# Mutating a nanobody against a DUF4160 domain-containing protein

An exposed isoleucine on a lysine-rich helix marked the site studied on the target, a DUF4160 domain-containing protein from Cyanophyceae. Alanines, a cysteine and a neighboring strand's proline added nonpolar surface nearby. All structures were predicted, and every outcome was inferred from them rather than measured.

Target sequence: MPTIWREDGFEIRVNPNDHEPAHVHVFKSGGELKVQIQGDVSPLINWGMKDKDAAKACILVNKCRKQLLKAWEDIHG

Starting nanobody: QVQLVESGGGSVQAGGSLRLSCAASGRTSDDYLYAWFRQAPGKERENVAVIDGDGTRSYYAESVKGRFTISRDNAKNTVYLQMNSLKPEDTAVYYCAAVYMYGDDDDDSDDFDYWGQGTQVTVSS

Numbering runs sequentially along each chain and follows no antibody scheme. All mutations were in the binder. Each trial was built on, and compared with, the best design so far, called the reference.

## 1. L33->I

In CDR1, L33 rested against A55, K56 and I59 of the target helix. The mutation was computed to be unfavorable and was dropped. Isoleucine retained only the K56 contact, suggesting that its branching fitted the helix less well in this design.

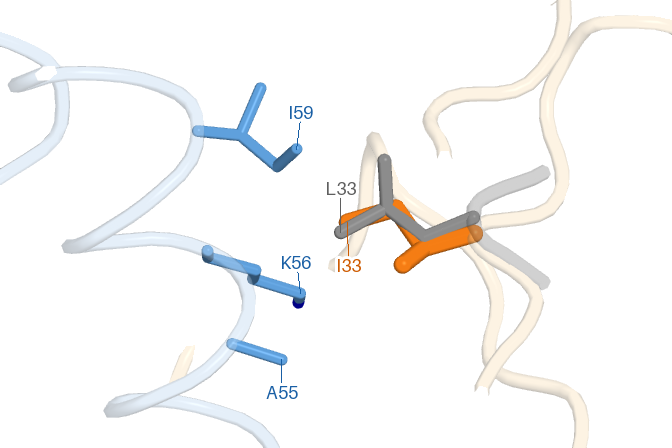
L33->I, with the old side chain in gray, the new one in orange, and target A55, K56 and I59 in blue. Only one of the repeated predictions is pictured each time, with dashes for its possible hydrogen bonds; the description keeps to bonds found in a majority of the models.

## 2. R57->Y + Y100->D + Y102->R

R57 in CDR2 lay against target N62 and K63. In CDR3, Y100 made a backbone hydrogen bond to target K56, while Y102 had no stable contact. The combination was computed to be favorable and became the reference.

Y57 hydrogen-bonded to the target's V41 backbone and packed against V41, C58, I59 and N62. D100 only grazed K56, R102 made no steady contact, and binder M101 now met I59. Tyrosine plausibly suited this partly nonpolar patch better than a positive charge beside K63, although this trial could not separate the three mutations.

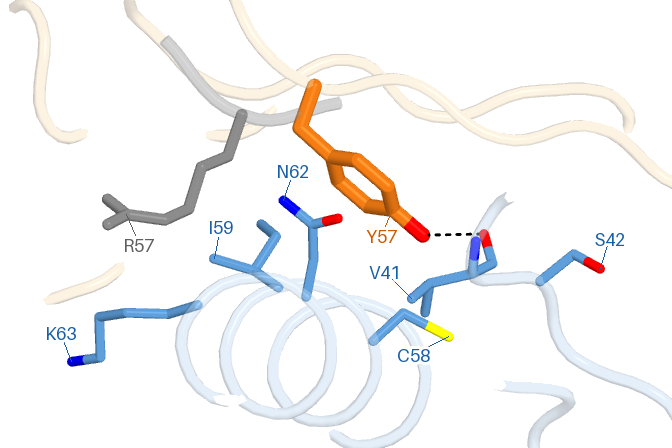
R57->Y among target V41, C58, I59, N62 and K63.

## 3. S109->N

S109 in CDR3 brushed target K50 and K52. Asparagine was computed to be neutral, so the reference stood. N109 gained a backbone hydrogen bond to K52 while binder D108 lost one to K50, perhaps an even exchange.

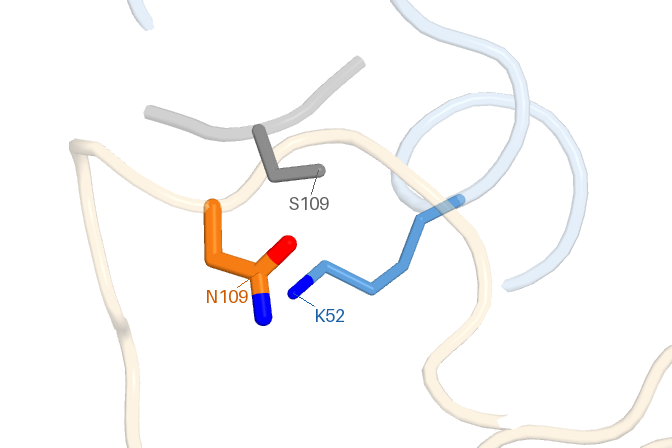
S109->N beside target K52.

## 4. Y57->R

Y57 spanned target V41, C58, I59 and N62. Restoring arginine was computed to be unfavorable, and tyrosine stayed. R57 returned to target N62 and K63, giving up the V41 hydrogen bond, and renewed packing of binder V50 and Y59 against I59 did not compensate. This reversal isolated a benefit of Y57, probably from a ring that covered nonpolar surface while its hydroxyl reached the target backbone.

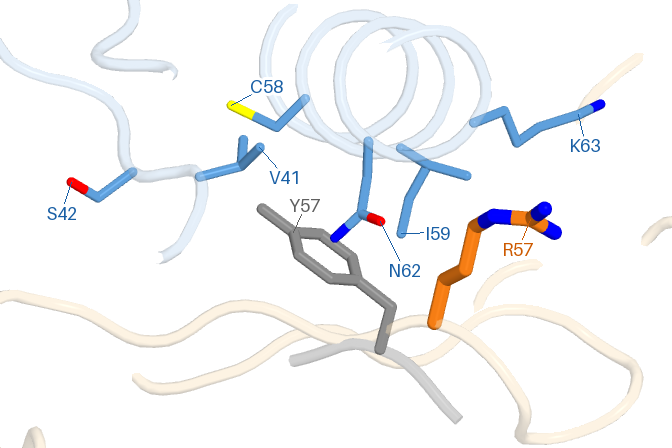
Y57->R with target V41, C58, I59, N62 and K63.

## 5. Y57->G + S109->Y

Y57 linked target V41 to the helix, whereas S109 lay at the fringe of target K50 and K52. Computed to be unfavorable, the pair was discarded. The binder shifted, leaving G57 in faint contact with target I59 and K63, and Y109 with K50. Binder L33, F37 and Y59 each lost some packing. Removing the ring at 57 may have unseated CDR2, though Y109 could also have contributed.

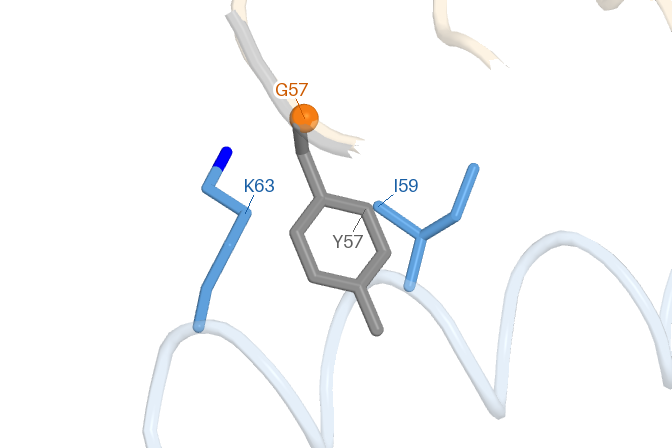
Y57->G near target I59 and K63, with the old binder laid onto the new pose.

## 6. Y57->L + V99->D + D110->E

Y57 bonded to the target's V41 backbone, and V99 in CDR3 had no regular partner. D110 leaned on target K50 and hydrogen-bonded to the backbone of D51, close to that residue's like charge. The set was computed to be strongly unfavorable and was rejected. No reliable pose emerged, so contacts could not explain the result. Loss of the tyrosine hydroxyl and added charge in an already acidic CDR3 were both possible causes.

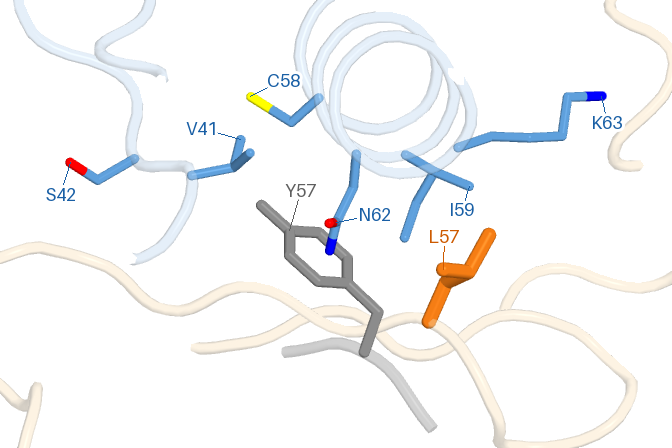
Y57->L with target V41, C58, I59 and N62.

## 7. Y57->S + D111->S + D113->T

Y57 covered the target patch between V41 and N62. In CDR3, D111 grazed target K52 and D113 lacked a lasting contact. Together the mutations were computed to be unfavorable, leaving the reference unchanged. S57 touched target I59 and K63 and hydrogen-bonded to N62, while S111 and T113 gained nothing. Serine was presumably too short to reach V41, but the two lost acids may also have mattered.

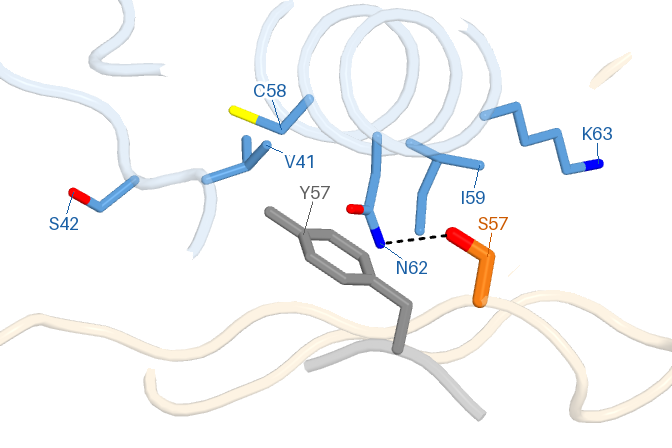
Y57->S among target V41, I59, N62 and K63.

## 8. T28->I + S109->N

T28 in CDR1 had no steady contact, and S109 skimmed target K50 and K52. The pair was computed to make little difference and was not kept. I28 remained unengaged. N109 formed a backbone hydrogen bond to K52, possibly offset by the loss of those from binder D107 and D108 to K50.

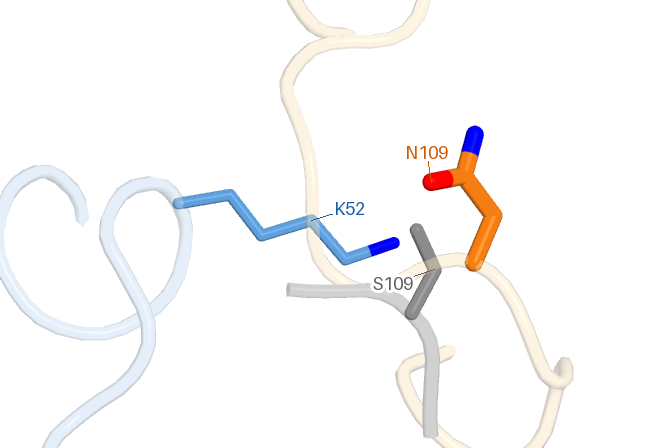
S109->N next to target K52.

## 9. M101->I + S109->N

M101 in CDR3 packed against target I59, while S109 lightly touched K50 and K52. The outcome was computed to be neutral, and the reference was retained. I101 only brushed target K56, as N109 did K52. Binder D107 and D108 lost their bonds to K50, and D107 its salt bridge to K52. These contacts, and that of M101, therefore seemed dispensable here.

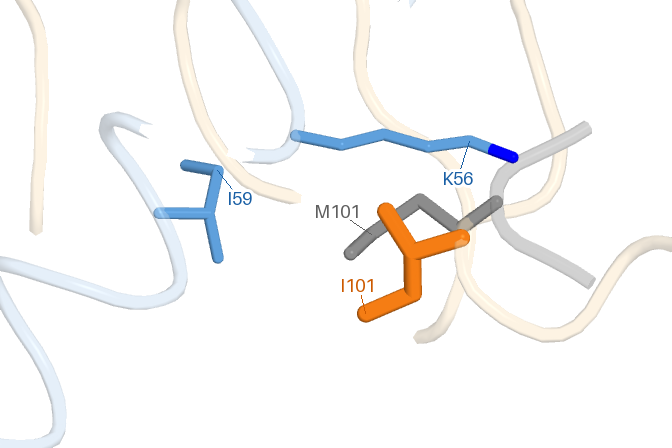
M101->I with target K56 and I59.

## 10. Y59->D

Y59 in CDR2 sat against target P43, A55 and C58. This single mutation was computed to be strongly unfavorable and was discarded. The binder could no longer be placed with confidence. A short, charged side chain would probably leave this nonpolar patch uncovered and be costly to strip of water.

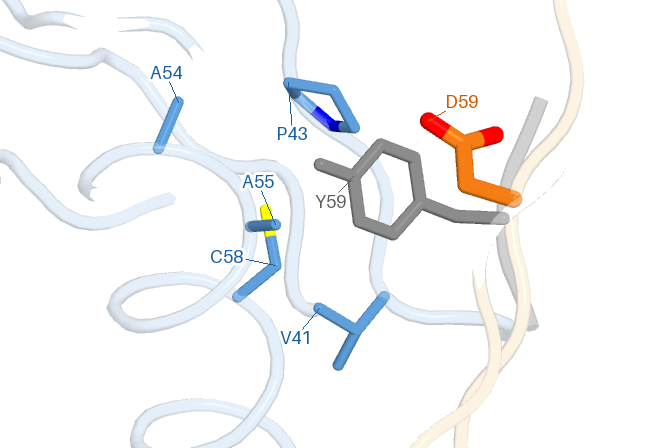
Y59->D with target P43, A54, A55 and C58.

## 11. V50->L + D110->W

V50 in CDR2 touched target A55, and D110 met target K50 and the D51 backbone. The pair was computed to be about equal to the reference and was set aside. L50 still touched A55, while W110 lay against target M49 and K50. Its broader packing may have balanced the lost hydrogen bond to D51.

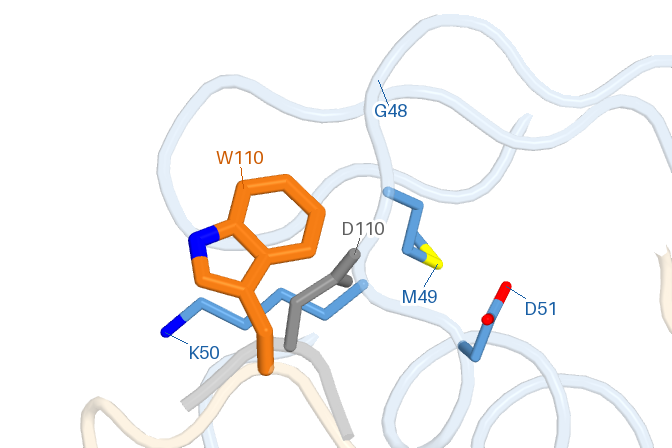
D110->W beside target G48, M49, K50 and D51.

## 12. Y57->I + Y59->H

Between them, the two tyrosines covered target V41, P43, A55, C58, I59 and N62. Replacing both was computed to be strongly unfavorable, so both stayed. I57 contacted I59, N62 and K63 but lost V41, and H59 contacted C58 and I59 but lost P43 and A55. The smaller side chains apparently could not bridge the helix and the neighboring strand.

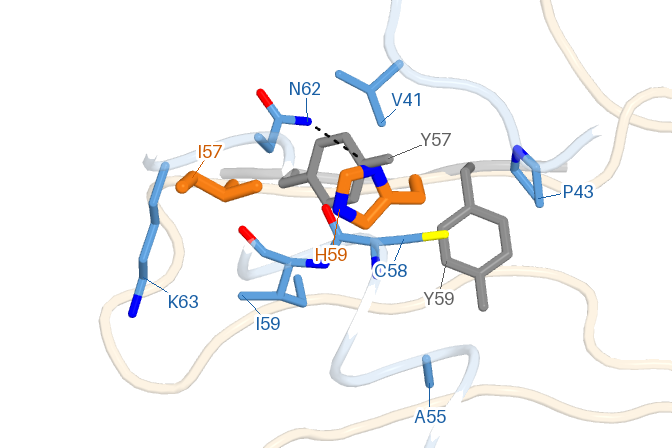
Y57->I + Y59->H among target V41, P43, A55, C58, I59 and N62.

## 13. D30->G + D105->S

D30 in CDR1 had no stable contact, whereas D105 in CDR3 formed a salt bridge with target K28. The pair was computed to be favorable and was carried forward as the reference. G30 made no steady contact and S105 merely grazed K28, so the contacts did not explain the gain. Removing two acids might have eased repulsion within the binder's loops.

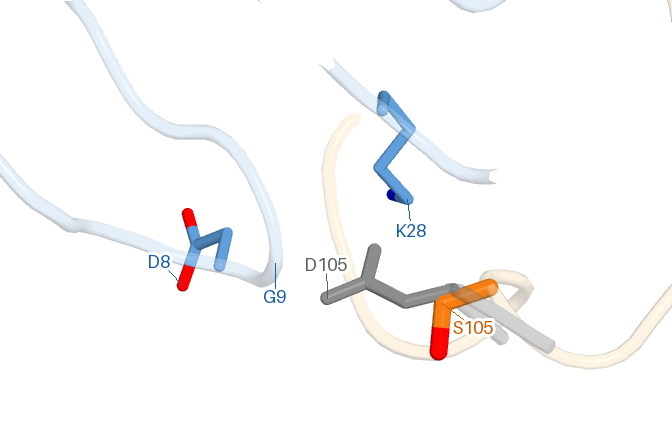
D105->S near target D8, G9 and K28.

## 14. D111->G

D111 made only marginal contact with target K52. Glycine was computed to be strongly unfavorable and was not adopted. G111 had the same marginal contact, leaving the size of the effect unexplained. The aspartate may have helped shape CDR3, which flexible glycine would do poorly.

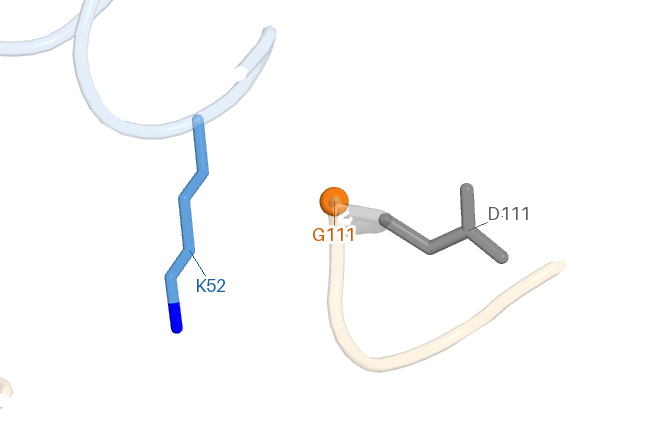
D111->G beside target K52.

## 15. S109->N

In this reference, S109 made a backbone hydrogen bond to target K52. The mutation was computed to be neutral, and serine remained. N109 kept the bond, as expected of an interaction that depends little on the side chain.

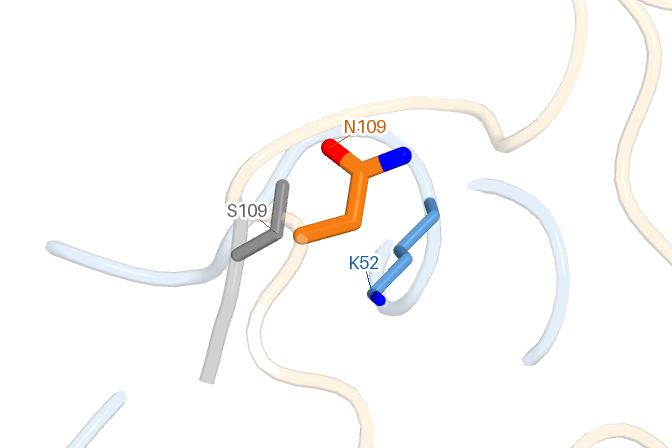
S109->N with target K52.

## 16. D104->E

D104 in CDR3 just reached target K56. Lengthening it was computed to have little effect, and the reference held. E104 preserved the charge but had no persistent contact, suggesting that the touch on K56 had contributed little.

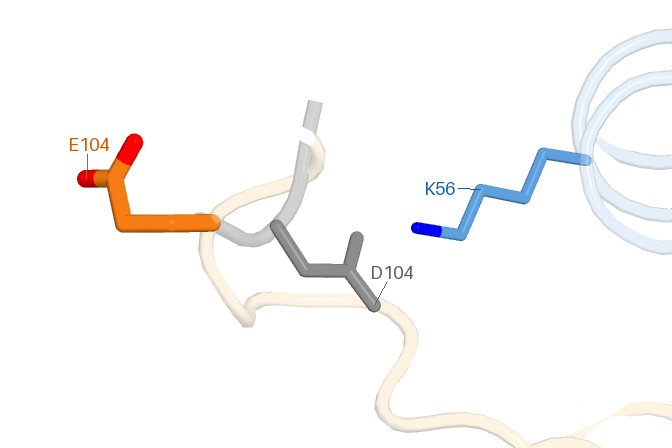
D104->E near target K56.

## 17. L33->I

L33 still lay against target A55, K56 and I59. On this background the mutation was computed to be favorable, and it entered the reference. Unlike in trial 1, I33 preserved all of these contacts, and binder D111 gained packing against target K52 and a hydrogen bond to its backbone. The mutations accepted in between had probably changed how the loops met the helix, allowing isoleucine to fit.

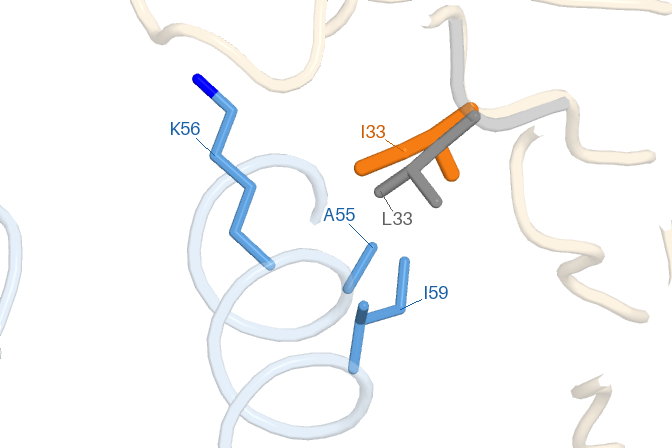
L33->I against target A55, K56 and I59.

## 18. Y59->Q + D100->N + D107->V

Y59 covered target P43, A55 and C58 and hydrogen-bonded to the A55 backbone. D100 and D107 made backbone hydrogen bonds to target K56 and K52, respectively. The set was computed to be strongly unfavorable and was rejected.

Q59 reached only target S42 and P43, N100 kept its bond, and V107 lost steady contact. Binder I33 also released A55, and D111 lost its K50 contact and D51 hydrogen bond. Loss of the ring at 59 was a likely cause, consistent with trial 10, although the other mutations could have added to it.

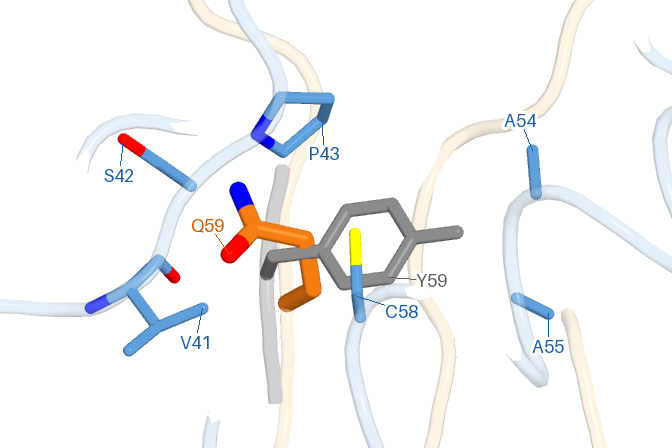
Y59->Q among target S42, P43, A55 and C58.

## The final design and the target's preferences

The best design came from trial 17 and carried D30->G + L33->I + R57->Y + Y100->D + Y102->R + D105->S. It was computed to be far more favorable than the start, with a confidently predicted interface.

Final nanobody: QVQLVESGGGSVQAGGSLRLSCAASGRTSGDYIYAWFRQAPGKERENVAVIDGDGTYSYYAESVKGRFTISRDNAKNTVYLQMNSLKPEDTAVYYCAAVDMRGDSDDDSDDFDYWGQGTQVTVSS

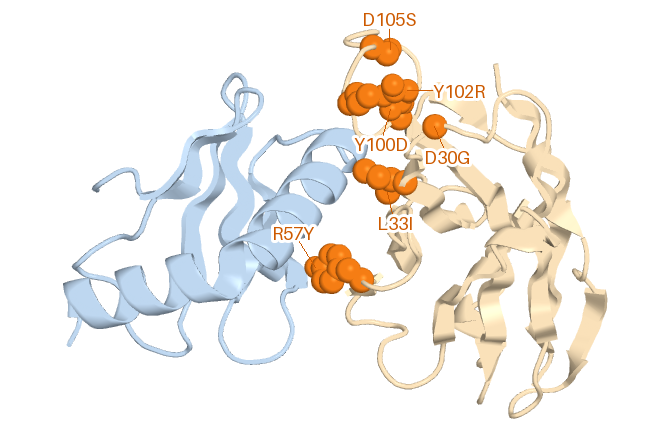
The final complex, with the target in pale blue, the binder in pale orange and side chains that differ from the start as orange spheres.

The predictions favored, above all, two tyrosines in CDR2. Binder Y57 covered target V41, C58, I59 and N62, Y59 covered P43, A55 and C58, and each hydrogen-bonded to the target backbone. Every trial that replaced either was computed to be unfavorable, strongly so whenever Y59 was involved. Nearby, binder position 33 supplied an aliphatic side chain against target A55, K56 and I59, with the choice between leucine and isoleucine depending on the rest of the design.

CDR3 met target K50, D51, K52 and K56 through packing and backbone hydrogen bonds. The predictions favored keeping aspartate at binder position 111, yet the target's lysines did not call for every acid, since removing D30 and D105 together helped. Glutamate at 104 and asparagine at 109 offered no computed gain. For predicted binding, the changes to avoid were charged or smaller side chains at 57 and 59, and glycine at 111.